Q: What is the target?

A: A Methylobacterium protein of unassigned function, possibly just one domain of it.

Q: Here are the starting sequences.

Target: MRLMILAVVALSASQAAADPCDIAAARIAAQVGGSVRTRIGPAIKMQHPEAANFSLDCKGAIISRVSGSKDDPGSVAGFAQLIARTSSLALGTTEDQAAGVMLSCVRAASRAAGTLKEAKASGLKVECFVKGDYVALEVTRP

Minibinder: EKKFTKDQVEDIIEFLEEFIKRFSHSKGFDKEEIEELIEELKNNPNISAKDVTSKLSRIYRKFAKSDTDPKFVFFFRRFKRFAKIDD

A model of the two together, with the target as the first chain:
Amino acid sequence: MRLMILAVVALSASQAAADPCDIAAARIAAQVGGSVRTRIGPAIKMQHPEAANFSLDCKGAIISRVSGSKDDPGSVAGFAQLIARTSSLALGTTEDQAAGVMLSCVRAASRAAGTLKEAKASGLKVECFVKGDYVALEVTRP
Amino acid sequence: EKKFTKDQVEDIIEFLEEFIKRFSHSKGFDKEEIEELIEELKNNPNISAKDVTSKLSRIYRKFAKSDTDPKFVFFFRRFKRFAKIDD
């Protein structure tokens, strides 16, 4: 009886030892229709059909950065929606606020292809780059 | 001696292959060191995390000194995160 209780507690303790940032990333991945691949240092590699690269950075127990890129001729709208939704879940804004800041940045970057652009609003900082079929976004709190 | 997992090694290889794919036709780009690391990661299952991190840091320092164009900023930020790995 005591050994069976220890085995159950050991399994529970093993599950409870997960990093809070890892837990948050897994929850966000499920909510946006993606998955967690692995983690190297602060960077959590994600996977999603709308992004060529998709990642979250941890700062301690919380997610501090949302990053992604797309480099194919497919629709950029799905990619932008993914990053906006992820940013709202990870960084504490509404999806509409995140989308608005991202759109402002991408619009500026599209007018100046090959130049790094930045937009700040709604408690977010977005850095973006657009050239040809390549679009990259990084979203943080300022 | 700490080692990366198979999944972590795969992600590092994918990152390095993307680096080559994106910059391989840039004038002056020497991909030899990157290709050597990819081959070592594929063929040496016992490579230590410390050795991989050291090689990534050397590659990063070499390319960071070449004064990167803004189009590479996000790629080098990802590279720098790998080079700072403390697992």

Where do they meet?

A: Mainly on the target's strands, where the binder's first and fourth helices meet hydrophobic I40 and F129 among charged residues such as R37, D57, K131 and E138. All structures and changes in binding described here are computed, not measured.

Q: What do the binder mutations Q8E, E18R and R78E do together?

A: Predicted affinity falls sharply, and no reliable pose emerges. Binder Q8 originally touches target T38 and I40 and hydrogen-bonds to the R39 backbone, while binder E18 and R78 hydrogen-bond to target N53. Any of these charge changes could be responsible.

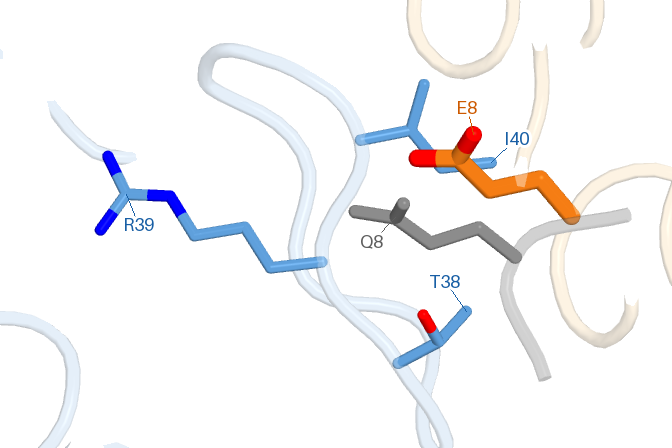
Q8E beside target T38, R39 and I40, with the old side chain gray, the new one orange and target residues blue. Only one of the repeated predictions is pictured each time, with dashes for its possible hydrogen bonds; some don't hold up in repeat predictions, and the text doesn't count them.

Q: What about K84G?

A: It outperforms the starting design in silico and becomes the parent sequence. Neither residue at this binder loop position touches the target consistently, so contacts don't explain the gain.

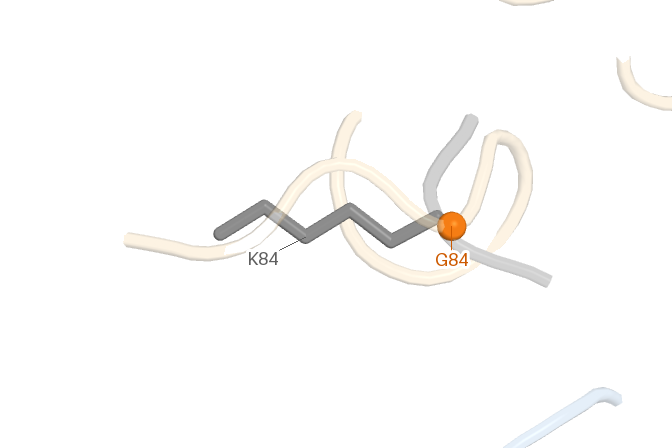
K84G, with no target residue near enough to draw.

Q: And adding K50A, K71E and F82L?

A: The predicted effect is positive, and all three join the parent sequence. In helix 4, binder E71 still lies against target F129 but adds a salt bridge to K131, a plausible source of the gain, though untested alone. Binder L82 keeps the phenylalanine's contact with target I40, and position 50 stays off the interface.

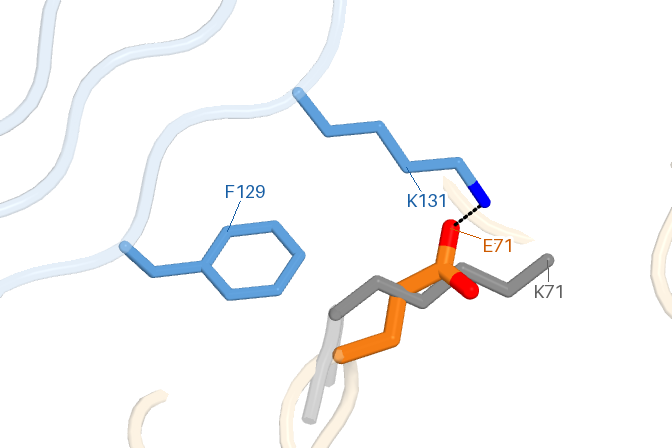
K71E with target F129 and K131.

Q: How does T5I fare?

A: Predicted affinity is essentially unchanged, so it is not kept. The loop threonine only grazes target T38, and isoleucine finds no lasting contact. A salt bridge appears between binder D11 and target R37, without evident benefit.

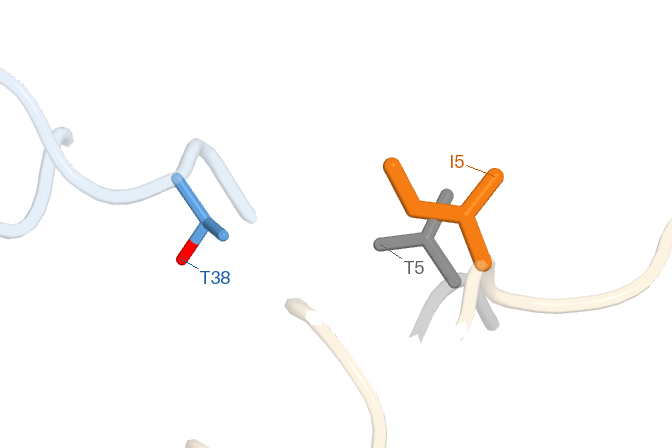
T5I near target T38.

Q: What happens with D11Q?

A: It scores level with the parent sequence, which retains D11. Glutamine preserves this helix 1 position's contacts with target T38 and K45 and also reaches I40. A neutral polar side chain seems tolerable here.

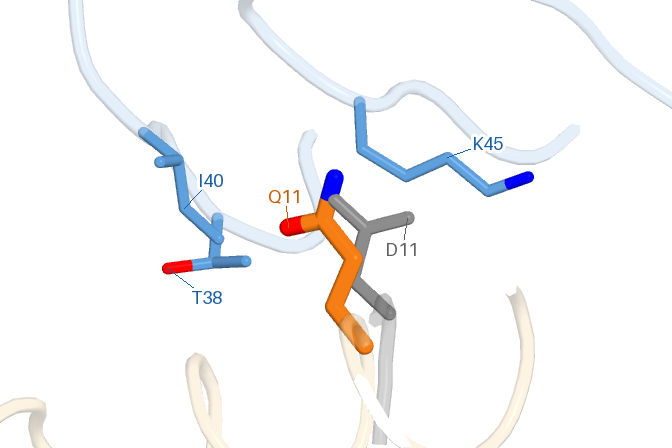
D11Q with target T38, I40 and K45.

Q: What about E14Y, P70V and F74L?

A: This variant underperforms badly in silico, with no dependable pose. In the parent sequence, E14 pairs with target R37, P70 rests on target L116 and F129, and F74 spans target L116, E127, C128, A136 and E138. Leucine may cover that patch less well than a ring, but the mutations can't be separated.

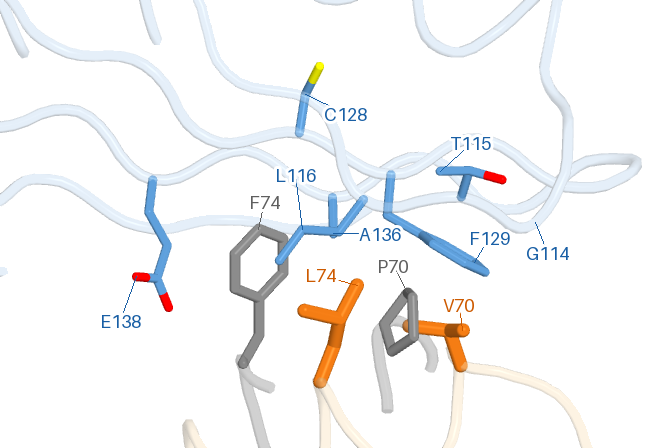
F74L and P70V with target residues including L116, F129, A136 and E138.

Q: And F4Y, F75P and R78H?

A: Together they are expected to enhance affinity, giving a new parent sequence. Binder Y4 keeps the ring contact with target I40, and position 75 has no persistent contact either way. H78 merely brushes target A43, giving up arginine's hydrogen bond to N53 but perhaps relieving repulsion from K45. Binder D11 gains a salt bridge to target R37 as E14 loses its own, and hydrogen-bonds to T38, while binder F74 reaches target L137. No single mutation can take the credit.

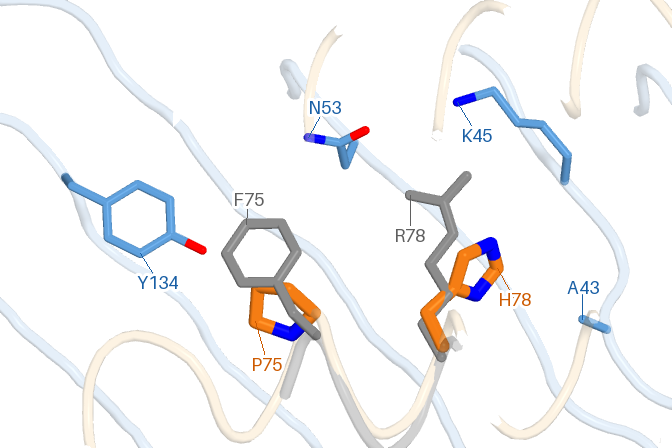
R78H and F75P with target A43, K45, N53 and Y134.

Q: What do E18Q, D67S and R77G do?

A: Predicted affinity drops steeply. Binder Q18 trades an acid near target D71 for a hydrogen bond to N53, and position 67 remains out of contact. Glycine removes binder R77's salt bridges to target E127 and E138, the likeliest cost among the three.

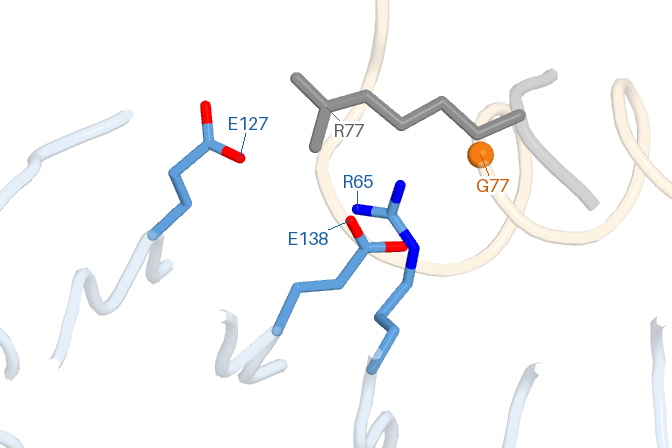
R77G with target R65, E127 and E138.

Q: What about D11R?

A: The predicted effect is strongly negative. Arginine still touches target T38, but loses the hydrogen bond there and replaces the R37 salt bridge with two neighboring positive charges. Since glutamine is tolerated in an earlier parent sequence, repulsion or bulk may matter more than the missing acid.

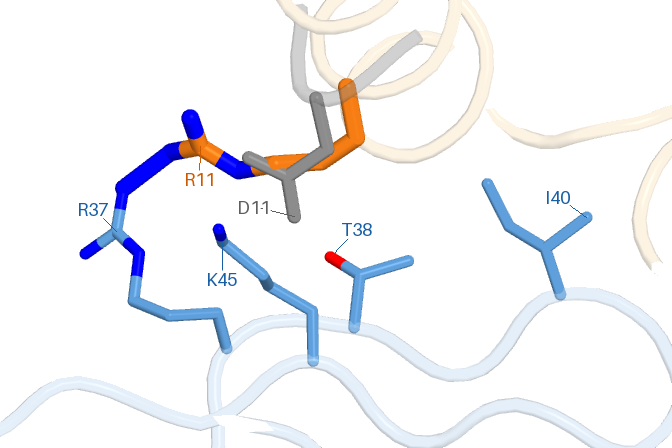
D11R with target R37, T38, I40 and K45.

Q: And R22I?

A: It scores far below the parent sequence. Isoleucine in helix 1 still meets target Y134 but cannot form arginine's salt bridge to target D71, suggesting that hydrophobic contact alone is insufficient. Binder P70 and V73 also lose contact with target T115 and L116, respectively.

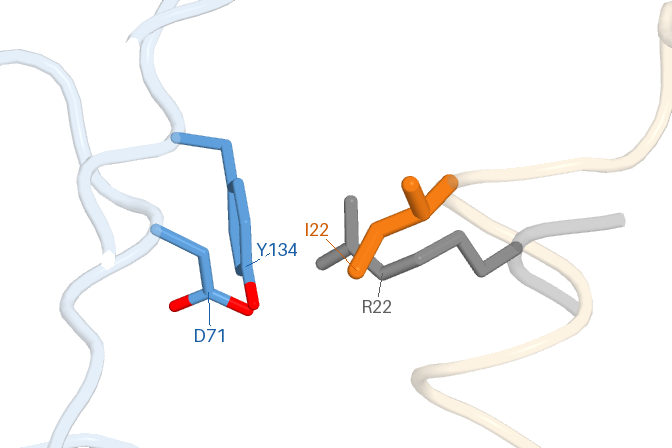
R22I with target D71 and Y134.

Q: How do E14Y, E71M and F74V fare?

A: They are expected to reduce affinity greatly. Binder Y14 gains packing on target K45 and a hydrogen bond to the A52 backbone. However, M71 loses target F129 and K131, and V74 retains only A136 and E138 of the ring's broad footprint. Those helix 4 losses probably outweigh the gain.

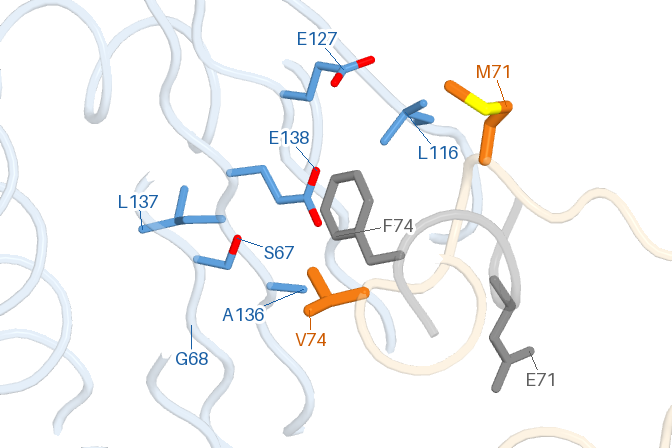
F74V and E71M with target residues including L116, E127, A136 and E138.

Q: What about Q8N, D11A and E71V?

A: The variant scores well below the parent sequence. Binder N8 keeps the hydrogen bond to the target's R39 backbone, but A11 loses its polar links to target R37 and T38, and V71 touches target F129 without pairing with K131. Binder E14 picks up R37, apparently too little compensation.

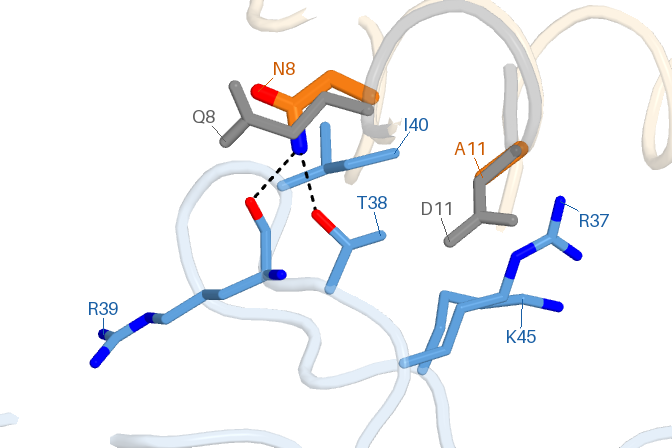
Q8N and D11A with target R37, T38, R39, I40 and K45.

Q: And Q8Y?

A: Predicted affinity plunges, and the pose becomes uncertain. Binder glutamine fits against target T38 and I40 while bonding to the R39 backbone; a bulky ring may be unable to do both.

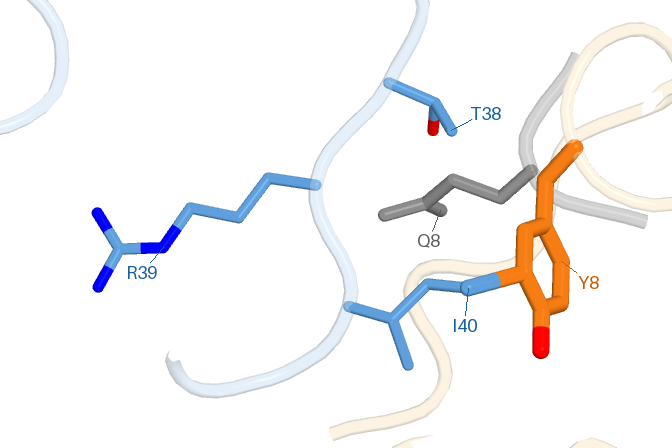
Q8Y with target T38, R39 and I40.

Q: What happens with Q8N, E14P and R77P?

A: The predicted effect is severely negative, with no trustworthy pose. Binder E14 only skims target K45, but R77 supplies salt bridges that proline cannot. Prolines may also distort helices 1 and 4, and asparagine's share is unknown.

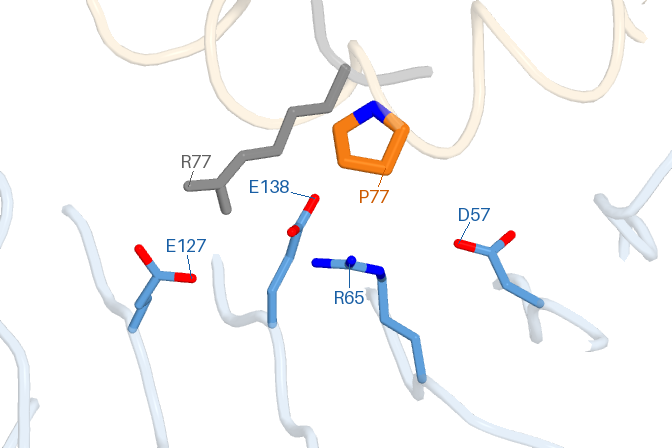
R77P laid onto the parent sequence's pose, with target D57, R65, E127 and E138.

Q: What does R77G do alone?

A: It underperforms heavily in silico, so this mutation suffices for a large loss. The salt bridges to target E127 and E138 vanish, and binder P70, V73 and F74 each lose a packing contact. Arginine probably anchors helix 4, although glycine may also loosen the helix itself.

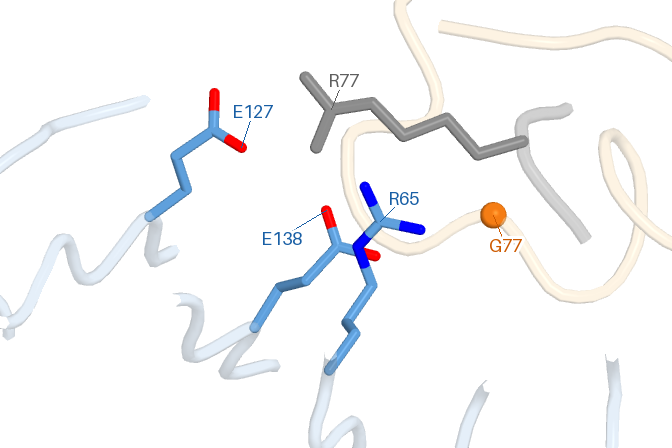
R77G with target R65, E127 and E138.

Q: And Y4E?

A: It is expected to reduce affinity substantially. The binder's loop tyrosine rests on target I40, whereas glutamate makes no stable contact. Phenylalanine also packs there, suggesting that this hydrophobic spot suits a ring.

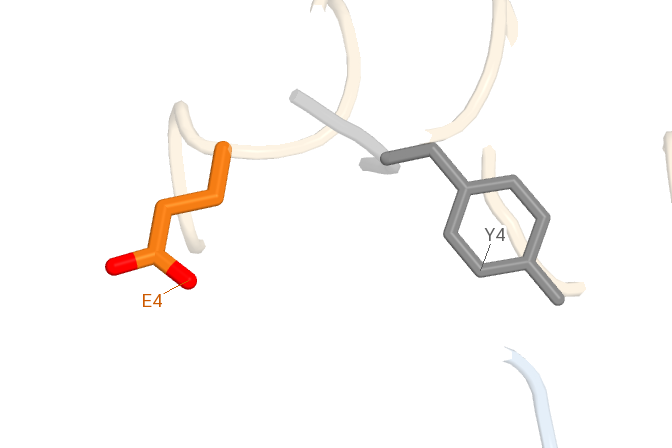
Y4E, with the old binder laid onto the new pose and no target residue near enough to draw.

Q: Which design is best overall?

A: The variant carrying F4Y, K50A, K71E, F75P, R78H, F82L and K84G. It scores far above the start, with a confidently predicted interface.

Final sequence: EKKYTKDQVEDIIEFLEEFIKRFSHSKGFDKEEIEELIEELKNNPNISAADVTSKLSRIYRKFAKSDTDPEFVFPFRHFKRLAGIDD

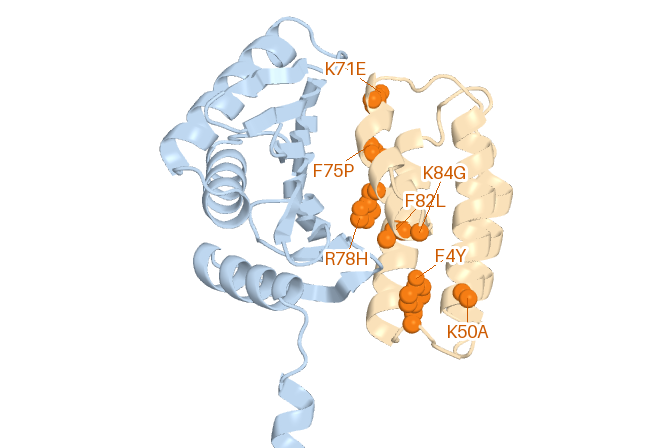
The final complex, with the target pale blue, the binder pale orange and side chains differing from the start as orange spheres.

Q: What does this target want from a binder?

A: The predictions favor hydrophobic packing combined with matched charges. Target I40 is covered by the binder's aromatic Y4, along with I12 and L82, while binder Q8 bonds to the target's R39 backbone. Binder F74 spreads its ring from target L116 to E138, though its importance is inferred only from combined mutations.

Around these, the predictions favor arginine at binder position 22 for target D71, and at 77 for target E127 and E138. Binder R81 pairs with target D57 but is untested. Glutamate at binder position 71 complements target K131, and an acid or neutral amide suits position 11 near target R37. They disfavor arginine at binder position 11, a bulky ring at 8, an acid at 4, and losing the arginine at 22 or 77.